Minibinder designs against a Clostridioides EAL domain-containing protein

Target sequence: MKNKVYSLEMMWELKASINDNFQRFSLRFQPQVDTQSHKIIGVEALLRWTNQKGEAISPLEFIPILEENDMINDVGAWVLRMALRTCGDWIDYNPLFTVSVNISAVQILEETFIEDVIKIISEENFPQ

Starting binder, 87 residues: MKFKRLRLILEDPEDDGSMSIDIYGSKDPELKKKLYALIRKFFKALFEKYKGKDGKSIKEFFEEFREDFEEYTKEQDELIKEYEKEE

Backbone model:
């Protein structure tokens, strides 16, 4: 049962990362371009994670583990907060710029989801 | 303002069923209050509708919810336009 053993080990590593201030989680930002105008209109934040050996693990592999083990909401909140904070530092002048984040169905269907999102936006969107 | 629009992307793993929900920031306190009230209403409807859908697939749920989402988007756009006309 190598696949099952691998999933359990990865689950514990993911949990350890979360508990250590999201160490080894990171965001990659992919520019989004309007296909008609060819102008950059925003960025998409893409979640990345490396294991303790330094190997990049595919989101297709680790996100289902987060979903199955009640960790996706904590990681999703971290993703949202870091995306808003990072893009505020990079883009000060474009009032039409869009920051896009991917949300799991597990997250978006939680009863408290929108209040959590609004709270994070308020905390990161209010300057000073 | 550090950002103007946050877009939440939810992808359907089997189809083109991705859904994007926009949350706008505004410097106008009254517009912001109305935008947040609208999106709170939308997510309350989403949760209540999902809660009653025992046994349905996520794909089927979002297909049935698509019209509600389009109405929300229209209401949001009209609210923004109304405030732009007043200026």
């Amino acid at each position: 049962m190598k696949n099952k053993v691998y999933s359990l080990e990865m689950m514990w590593e993911l949990k350890a990362s979360i508990n250590d201030n999201f160490q080894r989680f990171s965001l990659r930002f992919q520019p989004q371009v309007d296909t008609q105008s060819h102008k950059i209109i925003g960025v998409e934040a893409l979640l990345r994670w490396t294991n303790q050996k330094g190997e990049a693990i595919s989101p297709l592999e680790f996100i289902p583990i987060l979903e199955e083990n009640d960790m996706i909401n904590d990681v999703g909140a971290w993703v949202l907060r870091m995306a808003l904070r990072t893009c505020g530092d990079w883009i000060d002048y474009n009032p039409l710029f869009t920051v896009s984040v991917n949300i799991s169905a597990v997250q978006i269907l939680e009863e408290t989801f929108i209040e959590d999102v609004i709270k994070i936006i308020s905390e990161e969107n209010f300057p000073q | 303002m550090k950002f103007k629009r946050l877009r939440l992307i939810l992808e359907d793993p089997e189809d083109d069923g991705s859904m994007s929900i926009d949350i706008y920031g505004s410097k106008d306190p009254e517009l912001k209050k109305k935008l947040y009230a609208l999106i709170r209403k939308f997510f309350k409807a989403l949760f209540e509708k999902y809660k009653g859908k025992d046994g349905k697939s996520i794909k089927e749920f979002f297909e049935e919810f698509r019209e509600d989402f389009e109405e929300y988007t229209k209401e949001q756009d009209e609210l923004i336009k109304e405030y732009e006309k007043e200026e």

In the starting design, binder strand 1 paired with the target's backbone at Val99, Val101 and Ile103. Binder helices 1 and 2 covered a largely hydrophobic surface that included target Ile108, Leu109, Phe113, Ile114 and Ile118. All structures and outcomes here were computed predictions, not laboratory measurements. Every mutation was in the binder, and each design was built on the running best.

1. Against the running best, Ile9Asn/Phe61Leu was predicted to leave binding about unchanged. On strand 1, Asn9 lost contact with target Glu44 and Ser100 but kept the backbone hydrogen bonds to Val101 and Ile103. On helix 2, Leu61 only grazed target Leu109, which binder Phe65 now reached, perhaps compensating. The starting design remained the running best.

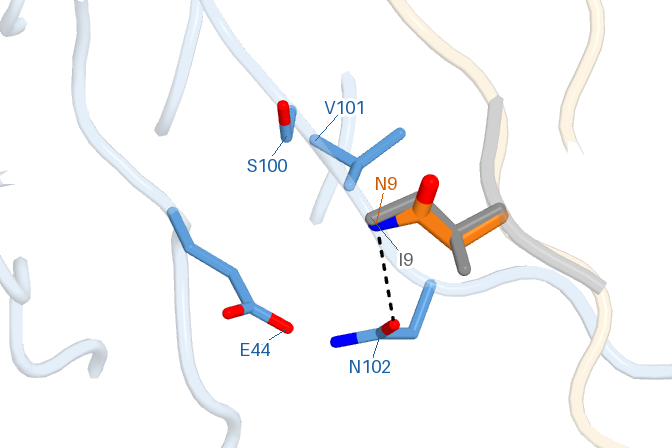
Ile9Asn beside target Glu44, Ser100, Val101 and Asn102, with the old side chain gray, the new one orange and target residues blue. Only one of the repeated predictions is pictured each time, with dashes for its possible hydrogen bonds; the discussion ignores those that don't recur across predictions.

2. With Lys2Ala/Phe47Leu, predicted binding stayed put. Ala2, in a loop, picked up target Pro95. On helix 1, Leu47 touched target Leu109 and Glu111 where phenylalanine had touched Glu110 and Glu111, apparently an even trade. Neither mutation was kept.

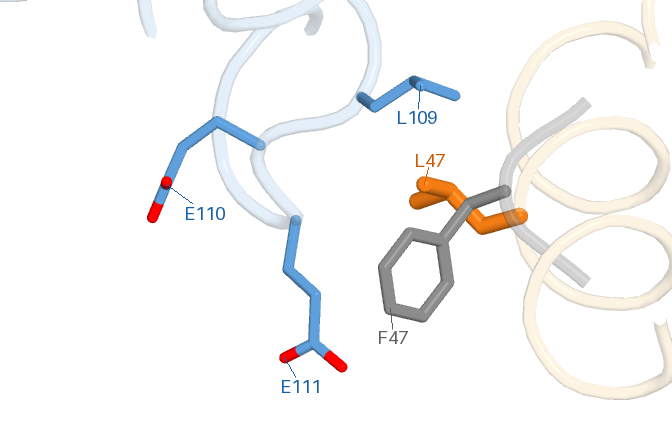
Phe47Leu with target Leu109, Glu110 and Glu111.

3. Phe3Asp/Leu6Tyr versus the running best gave a large predicted advantage to the running best. On strand 1, Leu6 had rested against target Leu80 and Ile121. Tyr6 traded Leu80 for Leu84 and hydrogen-bonded to Asn125, while Asp3 merely brushed target Pro95. A bulky, polar-tipped ring may have suited this hydrophobic spot poorly, though it was not tested alone.

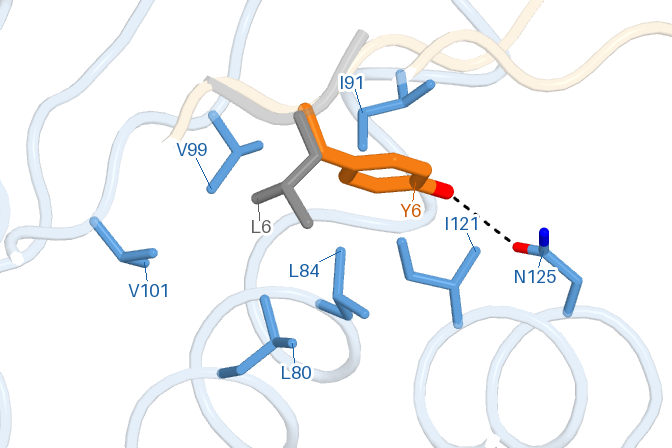
Leu6Tyr among target Leu80, Leu84, Ile121 and Asn125.

4. Arg40Glu/Phe61Met roughly retained the running best's predicted affinity. On helix 1, Glu40 lost arginine's salt bridge to target Glu115 but still touched Ile118. Met61 stayed against target Leu109, joined by binder Phe65. The salt bridge therefore seemed dispensable here. The pair was not adopted.

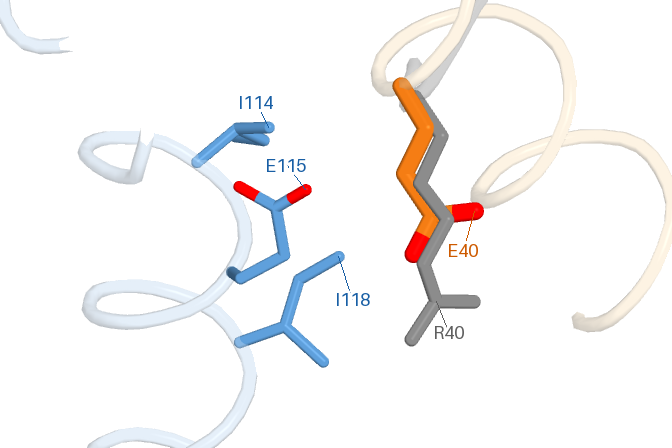
Arg40Glu with target Ile114, Glu115 and Ile118.

5. The Ile9Val/Ile39Ala/Phe47Arg change helped predicted binding and became the running best. Val9, a good strand former, kept the backbone pairing while shedding target Glu44 and Ser100. Ala39 on helix 1 still met target Ile114. Arg47 lay along target Leu109 and Glu111 and hydrogen-bonded to the Leu109 backbone. Its long chain and polar tip plausibly suited this mixed surface, but the gain could not be assigned to one mutation.

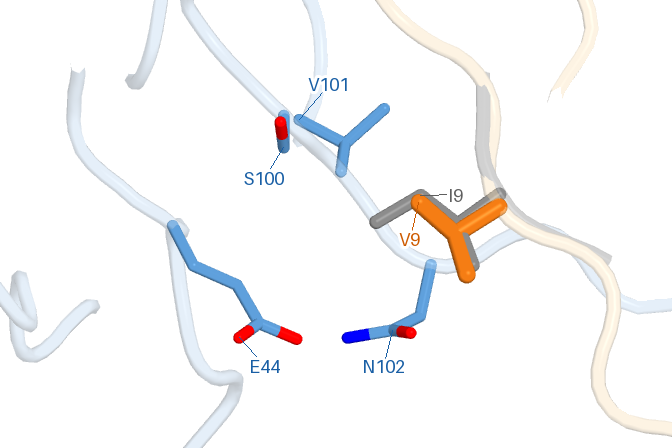
Ile9Val with target Glu44, Ser100, Val101 and Asn102.

6. Against the running best, Tyr36Arg/Arg40Tyr/Arg47Met, all on helix 1, was predicted to give a far poorer binder. Arg36 still touched target Ile118. Tyr40 added target Ile114 but lost the Glu115 salt bridge, which binder Lys44 took over. Met47 lost both packing and hydrogen bonding with target Leu109, a possible contributor given that design 4 had tolerated losing the bridge.

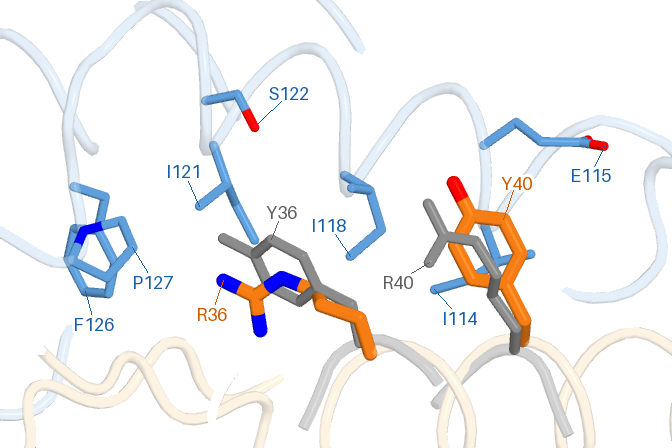
Arg40Tyr and Tyr36Arg near target Ile114, Glu115 and Ile118.

7. With Arg5Phe/Val9Tyr/Arg40Met, predicted binding went down sharply, and the binder sat differently on the target. On strand 1, Phe5 lost arginine's hydrogen bonds to target Thr98 and Val99 and lay against Val101. Tyr9 lost its backbone pairing and touched target Ser104 instead. Met40 gave up the target Glu115 salt bridge to binder Lys44. The two new rings may have displaced the strand.

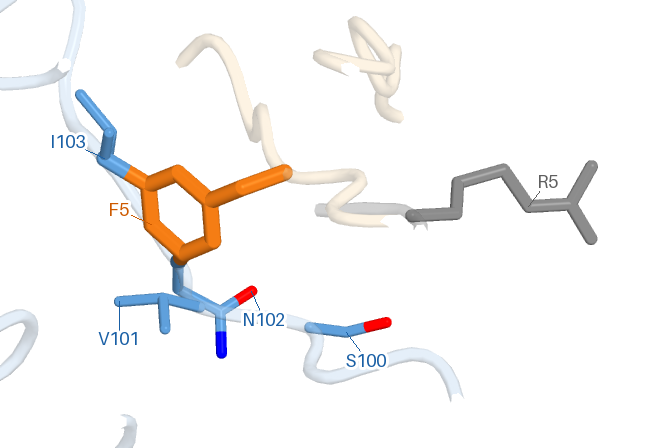
Arg5Phe near target Ser100, Val101, Asn102 and Ile103, with the old binder laid onto the new pose.

8. Val9Ile/Leu10Glu trailed the running best by a wide margin in predicted binding. Ile9 restored the starting residue, regaining target Ser100 with the pairing intact. Leu10, also on strand 1, had nestled against target Ile103, whereas Glu10 only skimmed Ile103 and Ala105. A charge beside these nonpolar residues seemed the likelier cause.

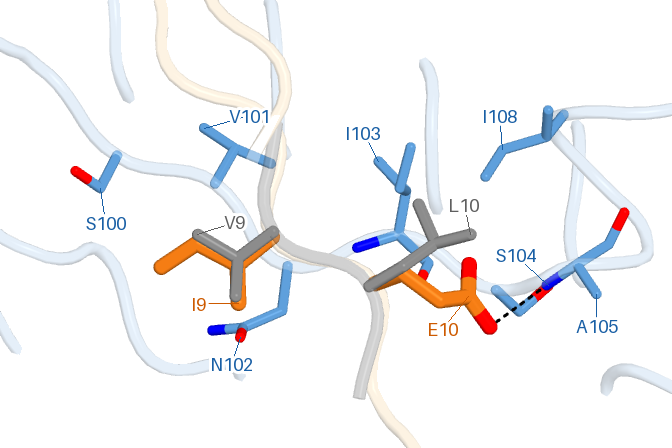
Val9Ile and Leu10Glu along target Ser100 to Ala105 and Ile108.

9. Phe3Tyr/Arg7Thr improved predicted affinity and became the running best. On strand 1, Thr7 kept the backbone bonds to target Val99 and Val101 and hydrogen-bonded to Thr98, which arginine had only leaned on. Binder Arg5 lost its side-chain bond to target Thr98 and its Val99 pairing but gained a bond to the Leu96 backbone. Tyr3 grazed target Pro127 instead of Pro95. Threonine favors strands, but neither mutation was tested alone.

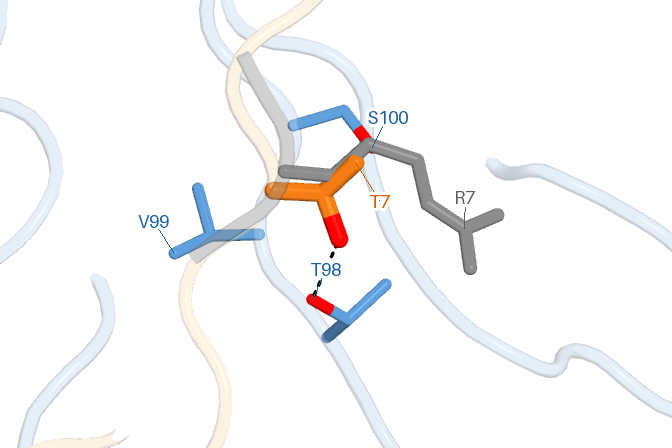
Arg7Thr opposite target Thr98, Val99 and Ser100.

10. The Leu6Lys/Val9Asn/Tyr36Val change hurt predicted binding badly, and the binder could not be placed reliably, so its new contacts were unknown. Leu6 had sat among target Leu80, Val99, Ile121 and Phe126, Val9 had paired with the target strand, and Tyr36 had touched target Ile118. Since design 1 tolerated Asn9, a charge in the Leu6 pocket was a reasonable suspect.

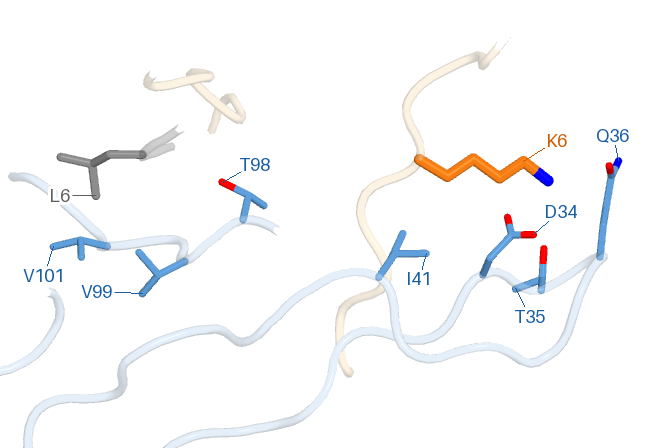
Leu6Lys near target Thr98, Val99 and Val101, with the variant laid onto the earlier design's pose.

11. Against the running best, Arg5Phe/Val9Ile was predicted to give a poorer binder, with an altered binding position. Phe5 paired with the target Val99 backbone but lost arginine's bonds to Leu96 and Thr98. Ile9 added target Ser100 and Asn102. Binder Thr7 and Arg47 lost their bonds to target Thr98 and Leu109, respectively. Both Phe5 designs had moved, suggesting that Arg5 helped position the strand.

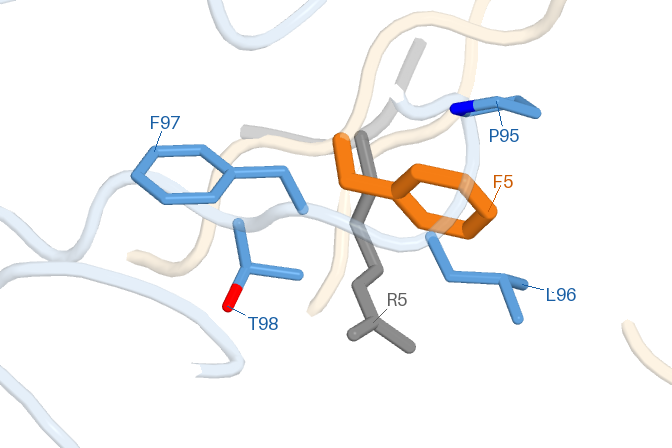
Arg5Phe beside target Pro95, Leu96, Phe97 and Thr98.

12. With Leu8Ile/Lys27Gln/Arg47Gln, predicted binding fell steeply. Ile8 on strand 1 kept target Ile103 and Phe113. Gln27, in a loop, moved from target Pro127 and Gln128 to Phe126. Gln47 bonded to the backbone of target Ile108 and Glu110 instead of Leu109, and binder Leu10 slid from target Ile103 and Ser104 to Ile108. These exchanges did not clearly explain so large a drop.

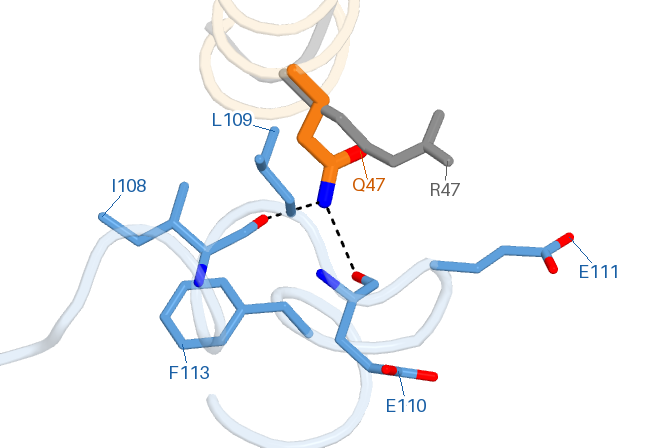
Arg47Gln with target Ile108, Leu109, Glu110, Glu111 and Phe113.

13. Pro13Glu/Tyr36Glu versus the running best was a near tie in predicted binding. Glu13, in a loop, lost proline's contact with target Leu60, while Glu36 still reached target Ile118. Neither the Leu60 contact nor a ring at binder position 36 appeared essential. The running best stood.

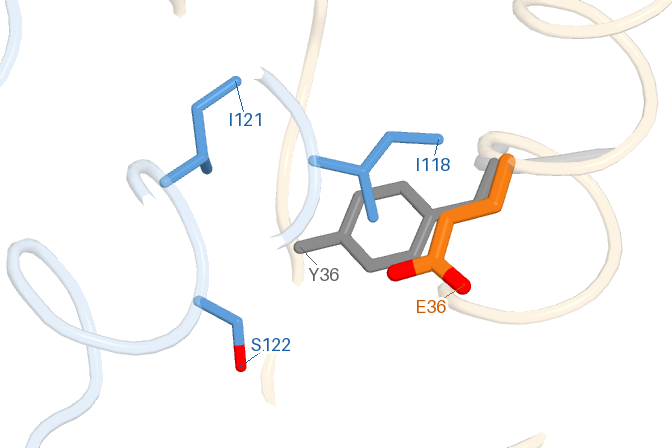
Tyr36Glu near target Ile118, Ile121 and Ser122.

14. Thr7Arg/Lys27Asp left predicted affinity about level and was not kept. Arg7 retained the strand pairing but lost the hydrogen bond to target Thr98, which binder Arg5 took back. Asp27 traded target Pro127 and Gln128 for Phe126. This cautioned against crediting Thr7 alone for design 9.

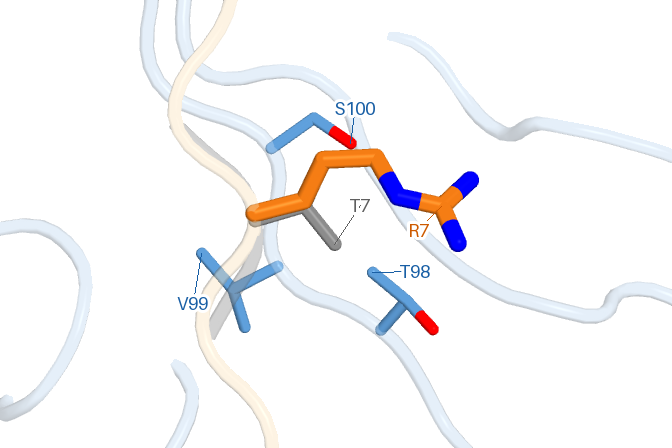
Thr7Arg opposite target Thr98, Val99 and Ser100.

15. The Tyr3Phe/Tyr36Trp/Lys51Asn change hurt predicted binding. Phe3 settled against target Pro95, and the larger Trp36 still touched just target Ile118. On helix 1, the shorter Asn51 nearly lost lysine's contact with target Leu109. Binder Arg47 lost its bond to that residue and binder Tyr50 left target Ile108, so a looser hold on this patch may have contributed.

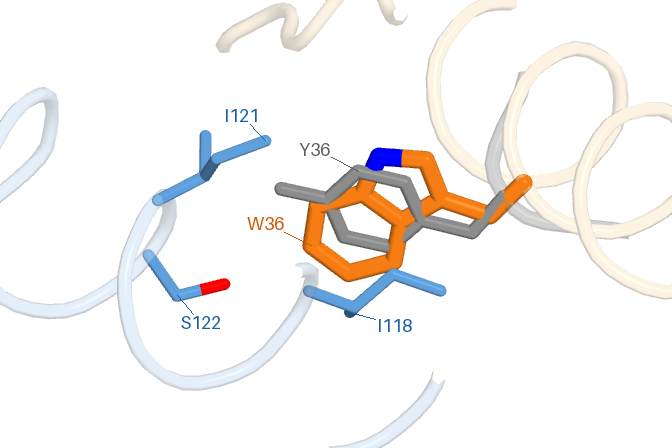
Tyr36Trp near target Ile118, Ile121 and Ser122.

16. Against the running best, Lys2His/Leu10Phe/Arg47Leu was predicted to give a poorer binder. His2 stayed peripheral. Phe10 kept target Ile103 but exchanged Ser104 and Ala105 for Ile108. Leu47 kept target Leu109 and Glu111 without the hydrogen bond, and binder Tyr50 and Lys51 lost contacts nearby. Design 2 had tolerated Leu47 in place of phenylalanine, so the decline may have reflected losing arginine or adding bulk at position 10.

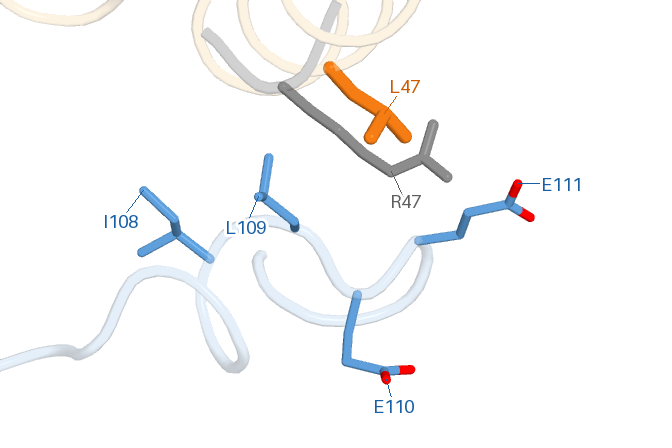
Arg47Leu with target Ile108, Leu109, Glu110 and Glu111.

The best overall was design 9, carrying Phe3Tyr/Arg7Thr/Ile9Val/Ile39Ala/Phe47Arg. It had a confidently modelled interface and was predicted to bind better than the start.

Final sequence: MKYKRLTLVLEDPEDDGSMSIDIYGSKDPELKKKLYALARKFFKALREKYKGKDGKSIKEFFEEFREDFEEYTKEQDELIKEYEKEE

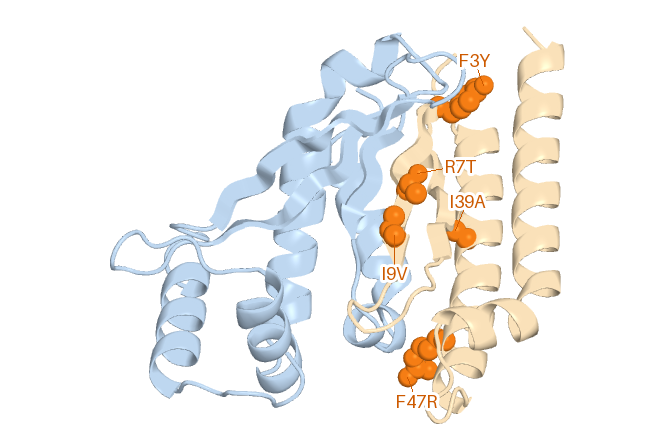
The final complex, with the target pale blue, the binder pale orange and side chains that differ from the start as orange spheres.

The predictions favored a binder strand paired with target Val99, Val101 and Ile103 through positions 7 and 9. Compact, strand-forming Thr7 and Val9 fitted, though alternatives were tolerated. Binder Lys4 and Arg5 secured one end by hydrogen-bonding to the target backbone. Leucines at 6, 8 and 10 met hydrophobic target residues, notably Leu80, Ile121, Phe113 and Ile103. On helix 1, Ala39 and Phe43 covered target Ile114, while Leu46, Tyr50 and Lys51 covered Ile108 and Leu109. Position 47 appeared best served by arginine, which both lay against target Leu109 and bonded to its backbone.

Binder positions 13, 27, 36, 40 and 61 each accepted some change. The predictions argued against charge or aromatic bulk at 6 and 10, phenylalanine at 5, tyrosine at 9 and replacing Arg47, although each of these was tested only alongside other mutations.